The antibody covered a surface of its target, a STAS/SEC14 domain-containing protein from Rhodobacterales, made mostly of loops, together with parts of the adjoining helices and strands. The binder was an Fv, whose heavy- and light-chain residues carry the prefixes H: and L:. Target residues have no prefix, and numbering runs sequentially along each chain. All structures and binding effects described here were computed, and however plausible, none was measured.

Target sequence: MPCRYTLHPDIGILHCRFSGHLHLDDILGFVDRALRDPGHRDGTNILADARALTRLDIDGPAQRRLSDRLVALERWRGMPRSCAIIAAGEPVWSLVGSIVATTSLESPVVFDRFRNPSGALAFVGLNPRLHSDRFGYLPVP

Starting Fv: VH: QVQLVQSGAEVKKPGASVKVSCKAFGYNFLRSVIHWVRQAPGQGLEWVGWILPFKGHTRYAQKFQGRVTMTRDTSISTAYMELSRLRSDDTAVYYCARYNLSTKEGLDSWGQGTMVTVSS VL: DIQMTQSPSSVSASVGDRVTIACQASQYIYNKLNWYQQRPGKAPQLLIYKASNLRSGVPSRFSGSGSGTDFTLTINSLQPEDFATYYCQQSDKLPWTFGGGTKLEIK

Here is the predicted structure of the unmutated complex.
Amino acid sequence: MPCRYTLHPDIGILHCRFSGHLHLDDILGFVDRALRDPGHRDGTNILADARALTRLDIDGPAQRRLSDRLVALERWRGMPRSCAIIAAGEPVWSLVGSIVATTSLESPVVFDRFRNPSGALAFVGLNPRLHSDRFGYLPVP
Amino acid sequence: QVQLVQSGAEVKKPGASVKVSCKAFGYNFLRSVIHWVRQAPGQGLEWVGWILPFKGHTRYAQKFQGRVTMTRDTSISTAYMELSRLRSDDTAVYYCARYNLSTKEGLDSWGQGTMVTVSS
Amino acid sequence: DIQMTQSPSSVSASVGDRVTIACQASQYIYNKLNWYQQRPGKAPQLLIYKASNLRSGVPSRFSGSGSGTDFTLTINSLQPEDFATYYCQQSDKLPWTFGGGTKLEIK
């Protein structure tokens, strides 16, 4: 599956994995499913790993539609939260940066992007030395 | 060191408004949430609402909706809570408190409190 | 709204005693339960977050346990500075709600 998630309610994390070739509708359908999961409690931070993406087909209008949907869905939640997005390189890195910049203008979610899991884990309030293996990431020395 | 410093005590008549300030020190004001909590004399703690200073997003407890407004001035790292149409049962100490939305470690820093007394 | 029921409302104890304070949520809140200490005339201070995690600088004689709906704060070997009011608080769903408090008094 190109979009998968695992909930970690004990540490308040939604871990998302994106792989392969994605279009806008794949992302929108995934976001809707994840936000409606009853285990997705208010204030759950998001750790999104997009390093296995090979292609993300989202042009300018599609990016705006995605950002608008994310803003609209988030207004039904009562708590702000953080979202860390891991991306390896171009073109995904720049595309993620553009979506983050646009969505951040109107969303109470505080976004940032990272090239490596260590920074992303820290951003969502985790210790990379203790939590990396829980997410299948390489241990930090 | 993280510190929140609030404005001084206020005495108000019923029907008036009060605006309490909360100045933040020692952390990135834009990256944490400010919660407002009140405590009536001899009573417990009651949540009023929150503000995220970065974009000014807010959420209020339903009982205060329409009477409370939370704002901030990011240039001086200060949050504000204004409560209008005051009643005698609004007499309380009003606290601001910080919540780090990344670590989610509770309300980890509190202002000293602002006593608001509403009397005829 | 999630109601938080705290017991006892007060307790008298001596230095060196062990005290246990209970907190019950009206619905499942996972581990999203915090404990605060409030000394007379002072703001509350965070002791424990996520049910069982001690805040940095909090003495190890404090411990928290529980999950779901039933939570406990335990103070082993009371010290003079521990005589205060203690509040539990759920952070799972707005509005955030507090227990009624437990006043710990010196015997």

Each mutant was built on, and compared with, the best design so far, called the template.

The first mutation, L:asparagine 31 to aspartate, gave a far worse predicted binder. L:Asn31, in CDR-L1, had only grazed Asp10, and the mutant could not be placed reliably on the target. Aspartate is nearly the same shape as asparagine, so the likely cause was a negative charge brought beside another.

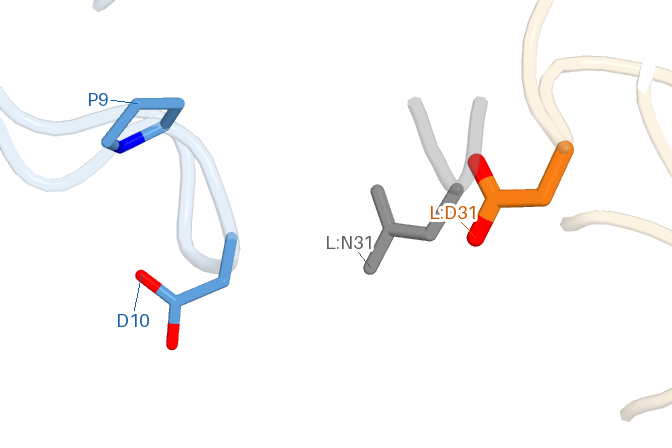
L:Asparagine 31 to aspartate, with the old side chain in gray, the new one in orange and the target's Pro9 and Asp10 in blue. Throughout, dashed lines are the polar contacts of just the one model drawn; some don't hold up in repeat predictions, and the text doesn't count them.

Predicted affinity for L:aspartate 92 to histidine was severely compromised. L:Asp92, in CDR-L3, had formed a salt bridge with Arg41, which the largely neutral histidine could not be expected to keep. No dependable model of the new complex emerged.

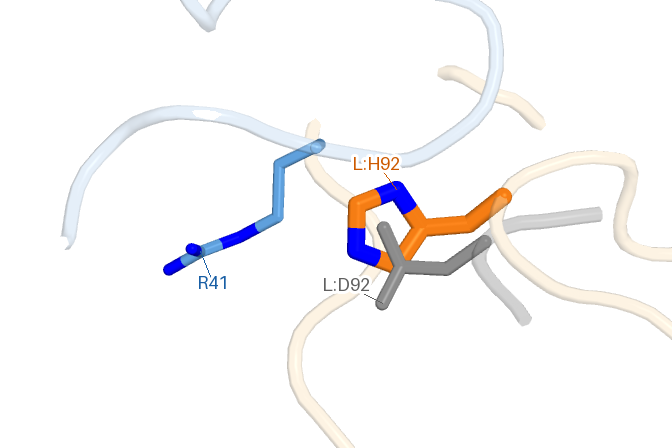
L:Aspartate 92 to histidine, beside Arg41.

With L:tryptophan 96 to phenylalanine, modelled binding weakened sharply. The CDR-L3 tryptophan had rested against Met79, and the mutant's position on the target was uncertain. Methionine packs well on broad aromatic faces, and the smaller ring may have left a gap.

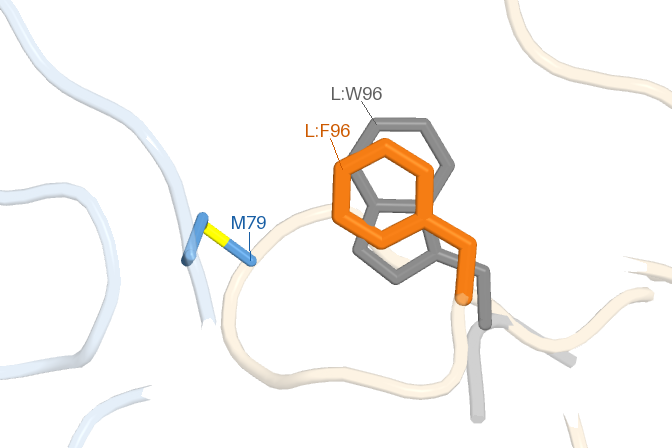
L:Tryptophan 96 to phenylalanine, beside Met79.

What H:lysine 55 to tryptophan produced was much weaker predicted binding. H:Lys55, in CDR-H2, had lain against Leu105. The mutant had no well-defined binding mode, but a bulky, rigid ring may have been a poor substitute for a slender chain with a charged tip.

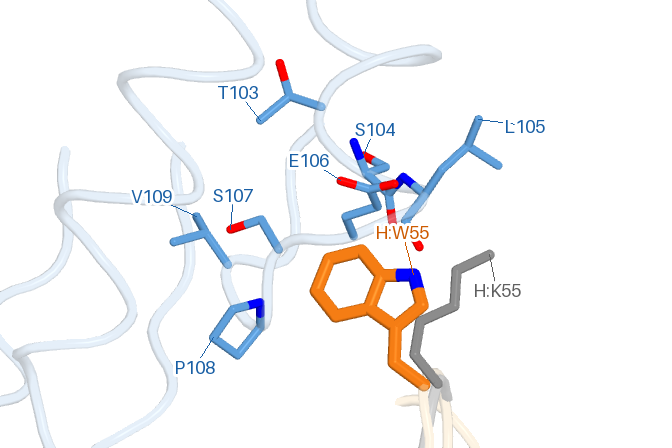
H:Lysine 55 to tryptophan, overlaid on the template's pose, with Thr103 through Val109.

H:Lysine 55 to isoleucine made a far worse binder in the prediction. A hydrophobic residue might have seemed a natural partner for Leu105, yet no convincing complex was obtained. This suggested that lysine supplied more than packing, perhaps through its reach or its amino group.

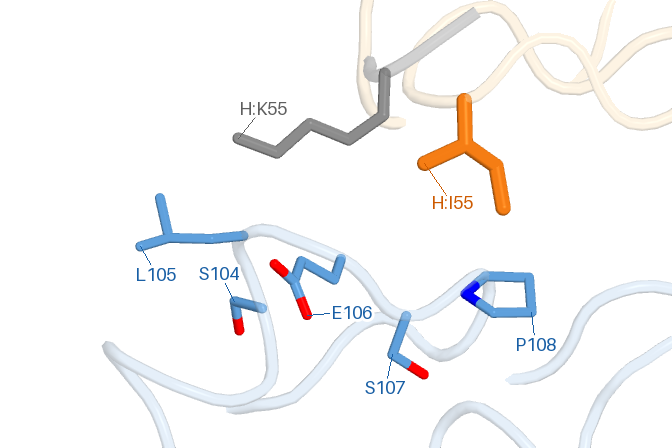
H:Lysine 55 to isoleucine, with Ser104 through Pro108.

For H:lysine 104 to tyrosine, computed affinity was greatly reduced. This CDR-H3 lysine had hydrogen-bonded to the backbone of Gly12 and Gly43 while leaning on Asn45. An ammonium group can donate hydrogen bonds in several directions, an arrangement that tyrosine probably could not reproduce. The mutant's own contacts remained unresolved.

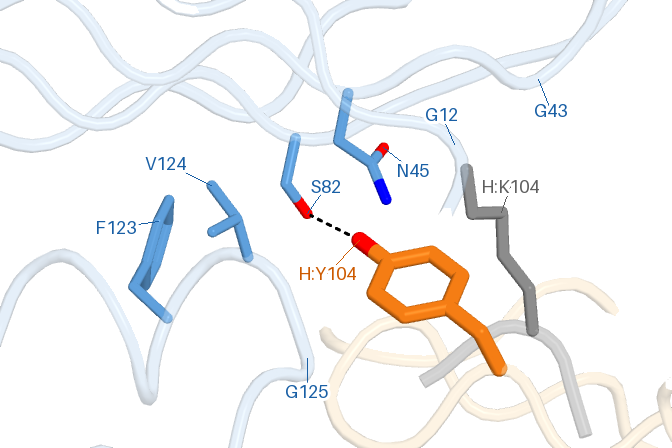
H:Lysine 104 to tyrosine, with target residues including Gly12, Gly43 and Asn45.

With H:tryptophan 50 to isoleucine, predicted binding fell steeply. H:Trp50, in CDR-H2, had spread across Gly78, Met79 and Pro80 and hydrogen-bonded to the Gly78 backbone. Isoleucine has neither the flat face nor the ring NH, which may explain why the mutant found no clear placement.

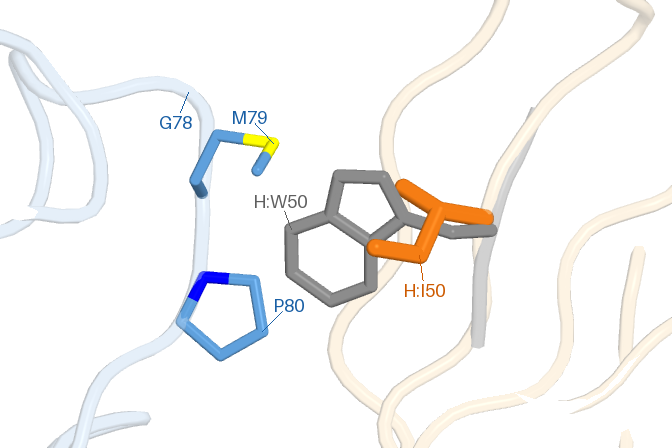
H:Tryptophan 50 to isoleucine, overlaid on the template's pose, with Gly78, Met79 and Pro80.

H:Histidine 57 to phenylalanine produced much tighter predicted binding. At this CDR-H2 position, the old and new rings both lay on Glu106, Ser107 and Pro108, while elsewhere L:Lys32 gained packing against Arg41. So small a change in contacts did not explain so large an effect, although a less polar ring may have suited the proline and been easier to strip of water. This mutant replaced the starting Fv as the template.

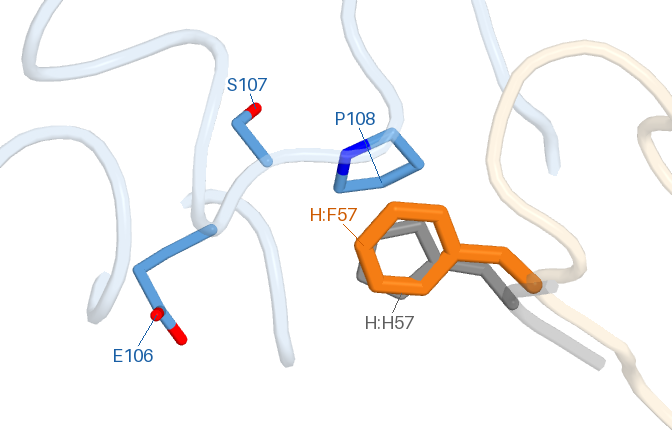
H:Histidine 57 to phenylalanine, with Glu106, Ser107 and Pro108.

L:Aspartate 92 to leucine yielded a far poorer predicted binder. The mutation removed the salt-bridge partner of Arg41 and left the complex ill-defined. Since histidine had also fared badly here, the negative charge was probably what mattered.

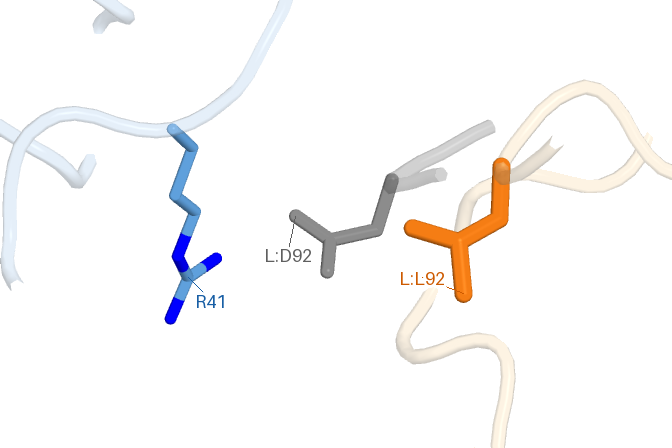
L:Aspartate 92 to leucine, beside Arg41.

Expected affinity for H:serine 102 to phenylalanine was improved. The CDR-H3 serine had hydrogen-bonded to Ser82 and the Phe123 backbone and had touched Val124. Phenylalanine instead packed against Ser82, Val110 and Phe123, keeping the main-chain hydrogen bond from this position to Asn45. H:Leu101 gained contact with Val110 but lost its own backbone bond to Asn45, and H:Arg31 lost contact with Phe123. Covering the hydrophobic patch apparently outweighed these losses, and the mutation joined the template.

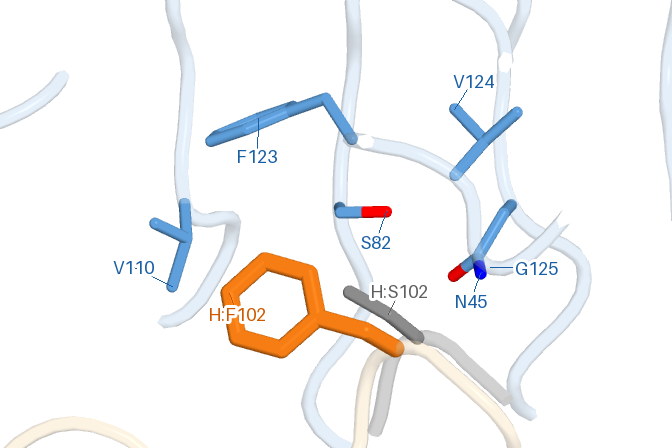
H:Serine 102 to phenylalanine, with target residues including Asn45, Ser82, Val110 and Phe123.

With H:tryptophan 50 to isoleucine, repeated on this template, modelled binding again weakened greatly. The tryptophan had still covered Gly78 through Pro80 and bonded to the Gly78 backbone, and without it no trustworthy complex was found. The gains at other positions evidently could not compensate.

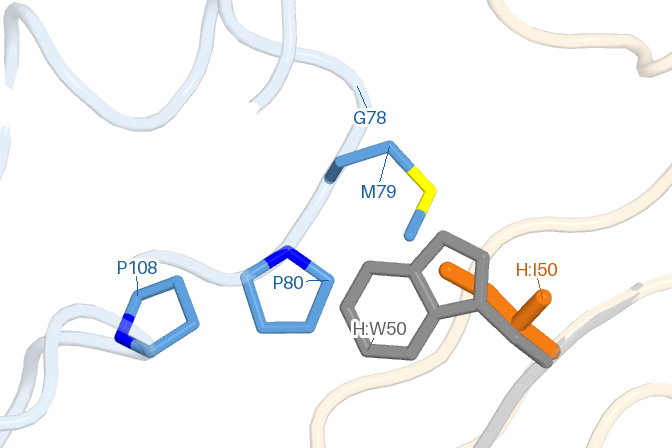
H:Tryptophan 50 to isoleucine, overlaid on the template's pose, with Gly78, Met79, Pro80 and Pro108.

What L:tyrosine 30 to arginine produced was far weaker computed binding. The CDR-L1 tyrosine had packed against Pro9 and Arg41. Arginine kept only the Arg41 contact, setting one positive charge near another. The hydrogen bond from L:Asn31 to the Asp10 backbone also disappeared, as did the contact of H:Leu52 with Pro80. Although the charge of L:Lys32 was no longer close to Arg41, the new repulsion and the lost contacts probably cost more.

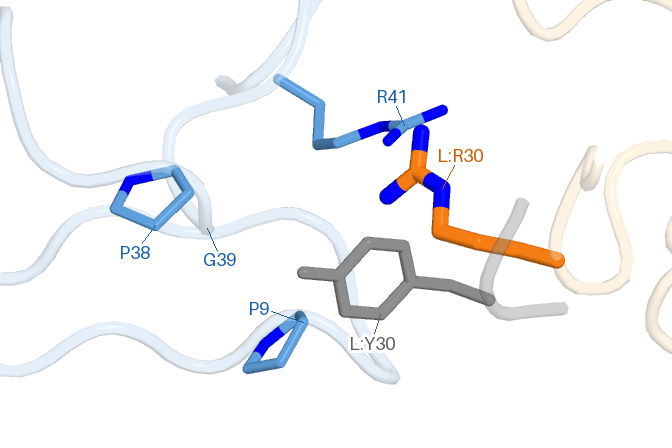
L:Tyrosine 30 to arginine, with Pro9, Pro38, Gly39 and Arg41.

H:Tyrosine 99 to glutamine gave a better predicted binder. The CDR-H3 tyrosine had packed against Met79, which glutamine scarcely reached, so the local contact did not account for the gain. Elsewhere, H:Phe54 met Val110, H:Lys55 bonded to the Val109 backbone and H:Thr103 settled on Gly125. Packing was lost between H:Leu52 and Pro80, H:Leu101 and Ser82, and H:Lys104 and Gly43. The smaller side chain may have let the heavy-chain loops sit more favorably. This mutant became the template.

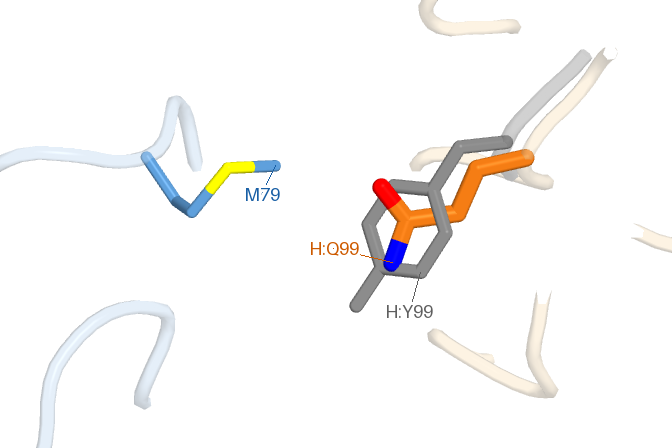
H:Tyrosine 99 to glutamine, beside Met79.

Predicted affinity for H:threonine 103 to arginine was essentially unaltered. Either residue at this CDR-H3 position touched Gly125, though in the mutant H:Lys104 lost its hydrogen bond to the Gly43 backbone. The added length and charge found no new partner, and the template kept threonine.

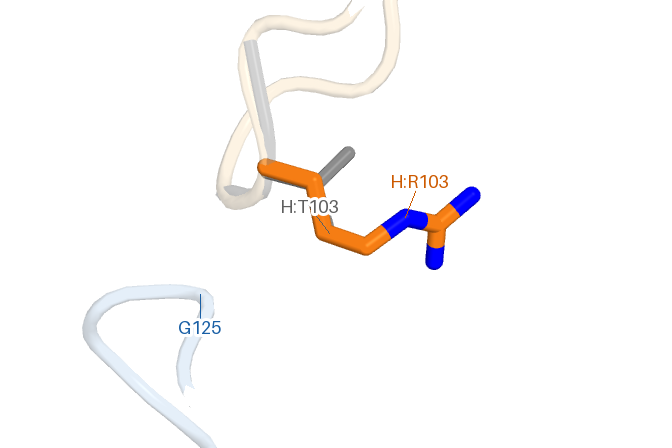
H:Threonine 103 to arginine, beside Gly125.

With H:lysine 55 to histidine, binding was predicted to weaken. In this template, the lysine hydrogen-bonded to the backbone of Ser104, Ser107 and Val109. Histidine retained the bonds to the serines but not to Val109, and H:Phe54 lost Val110 while H:Leu52 regained Pro80. A shorter polar side chain seemed able to do part of lysine's job, consistent with the larger losses for the hydrophobic tryptophan and isoleucine. Lysine was retained.

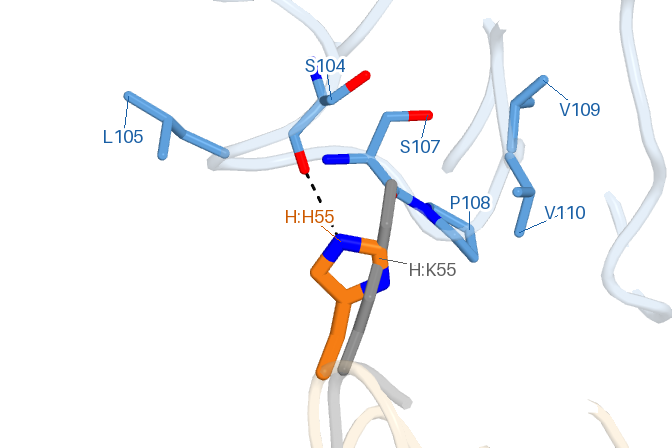
H:Lysine 55 to histidine, with target residues including Ser104, Ser107, Val109 and Val110.

The best design of the series thus combined H:histidine 57 to phenylalanine, H:serine 102 to phenylalanine and H:tyrosine 99 to glutamine. Its interface was modelled with confidence, and it was predicted to bind far better than the starting Fv.

Final Fv: VH: QVQLVQSGAEVKKPGASVKVSCKAFGYNFLRSVIHWVRQAPGQGLEWVGWILPFKGFTRYAQKFQGRVTMTRDTSISTAYMELSRLRSDDTAVYYCARQNLFTKEGLDSWGQGTMVTVSS VL: DIQMTQSPSSVSASVGDRVTIACQASQYIYNKLNWYQQRPGKAPQLLIYKASNLRSGVPSRFSGSGSGTDFTLTINSLQPEDFATYYCQQSDKLPWTFGGGTKLEIK

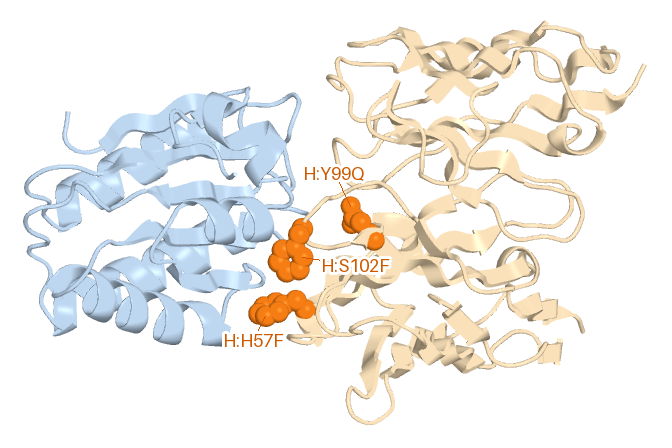
The whole final complex, with the target in pale blue, the binder in pale orange and the mutated side chains H:Phe57, H:Gln99 and H:Phe102 as orange spheres.

Against this target, the predictions favored aromatic side chains over the nonpolar parts of the surface: tryptophan at H:50 and L:96 around Met79, phenylalanine at H:57 against Pro108, phenylalanine at H:102 against Phe123, and tyrosine at L:30 against Pro9 and Arg41. Rings were not preferred everywhere, since glutamine outperformed tyrosine at H:99. Where the target offered backbone hydrogen bonds to H:55 and H:104, the long, flexible lysine did best, and Arg41 called for a negative partner at L:92. The changes to avoid were shrinking the tryptophans, exchanging those lysines for rings or hydrophobic groups, removing the salt bridge, and adding a like charge beside Asp10 or Arg41.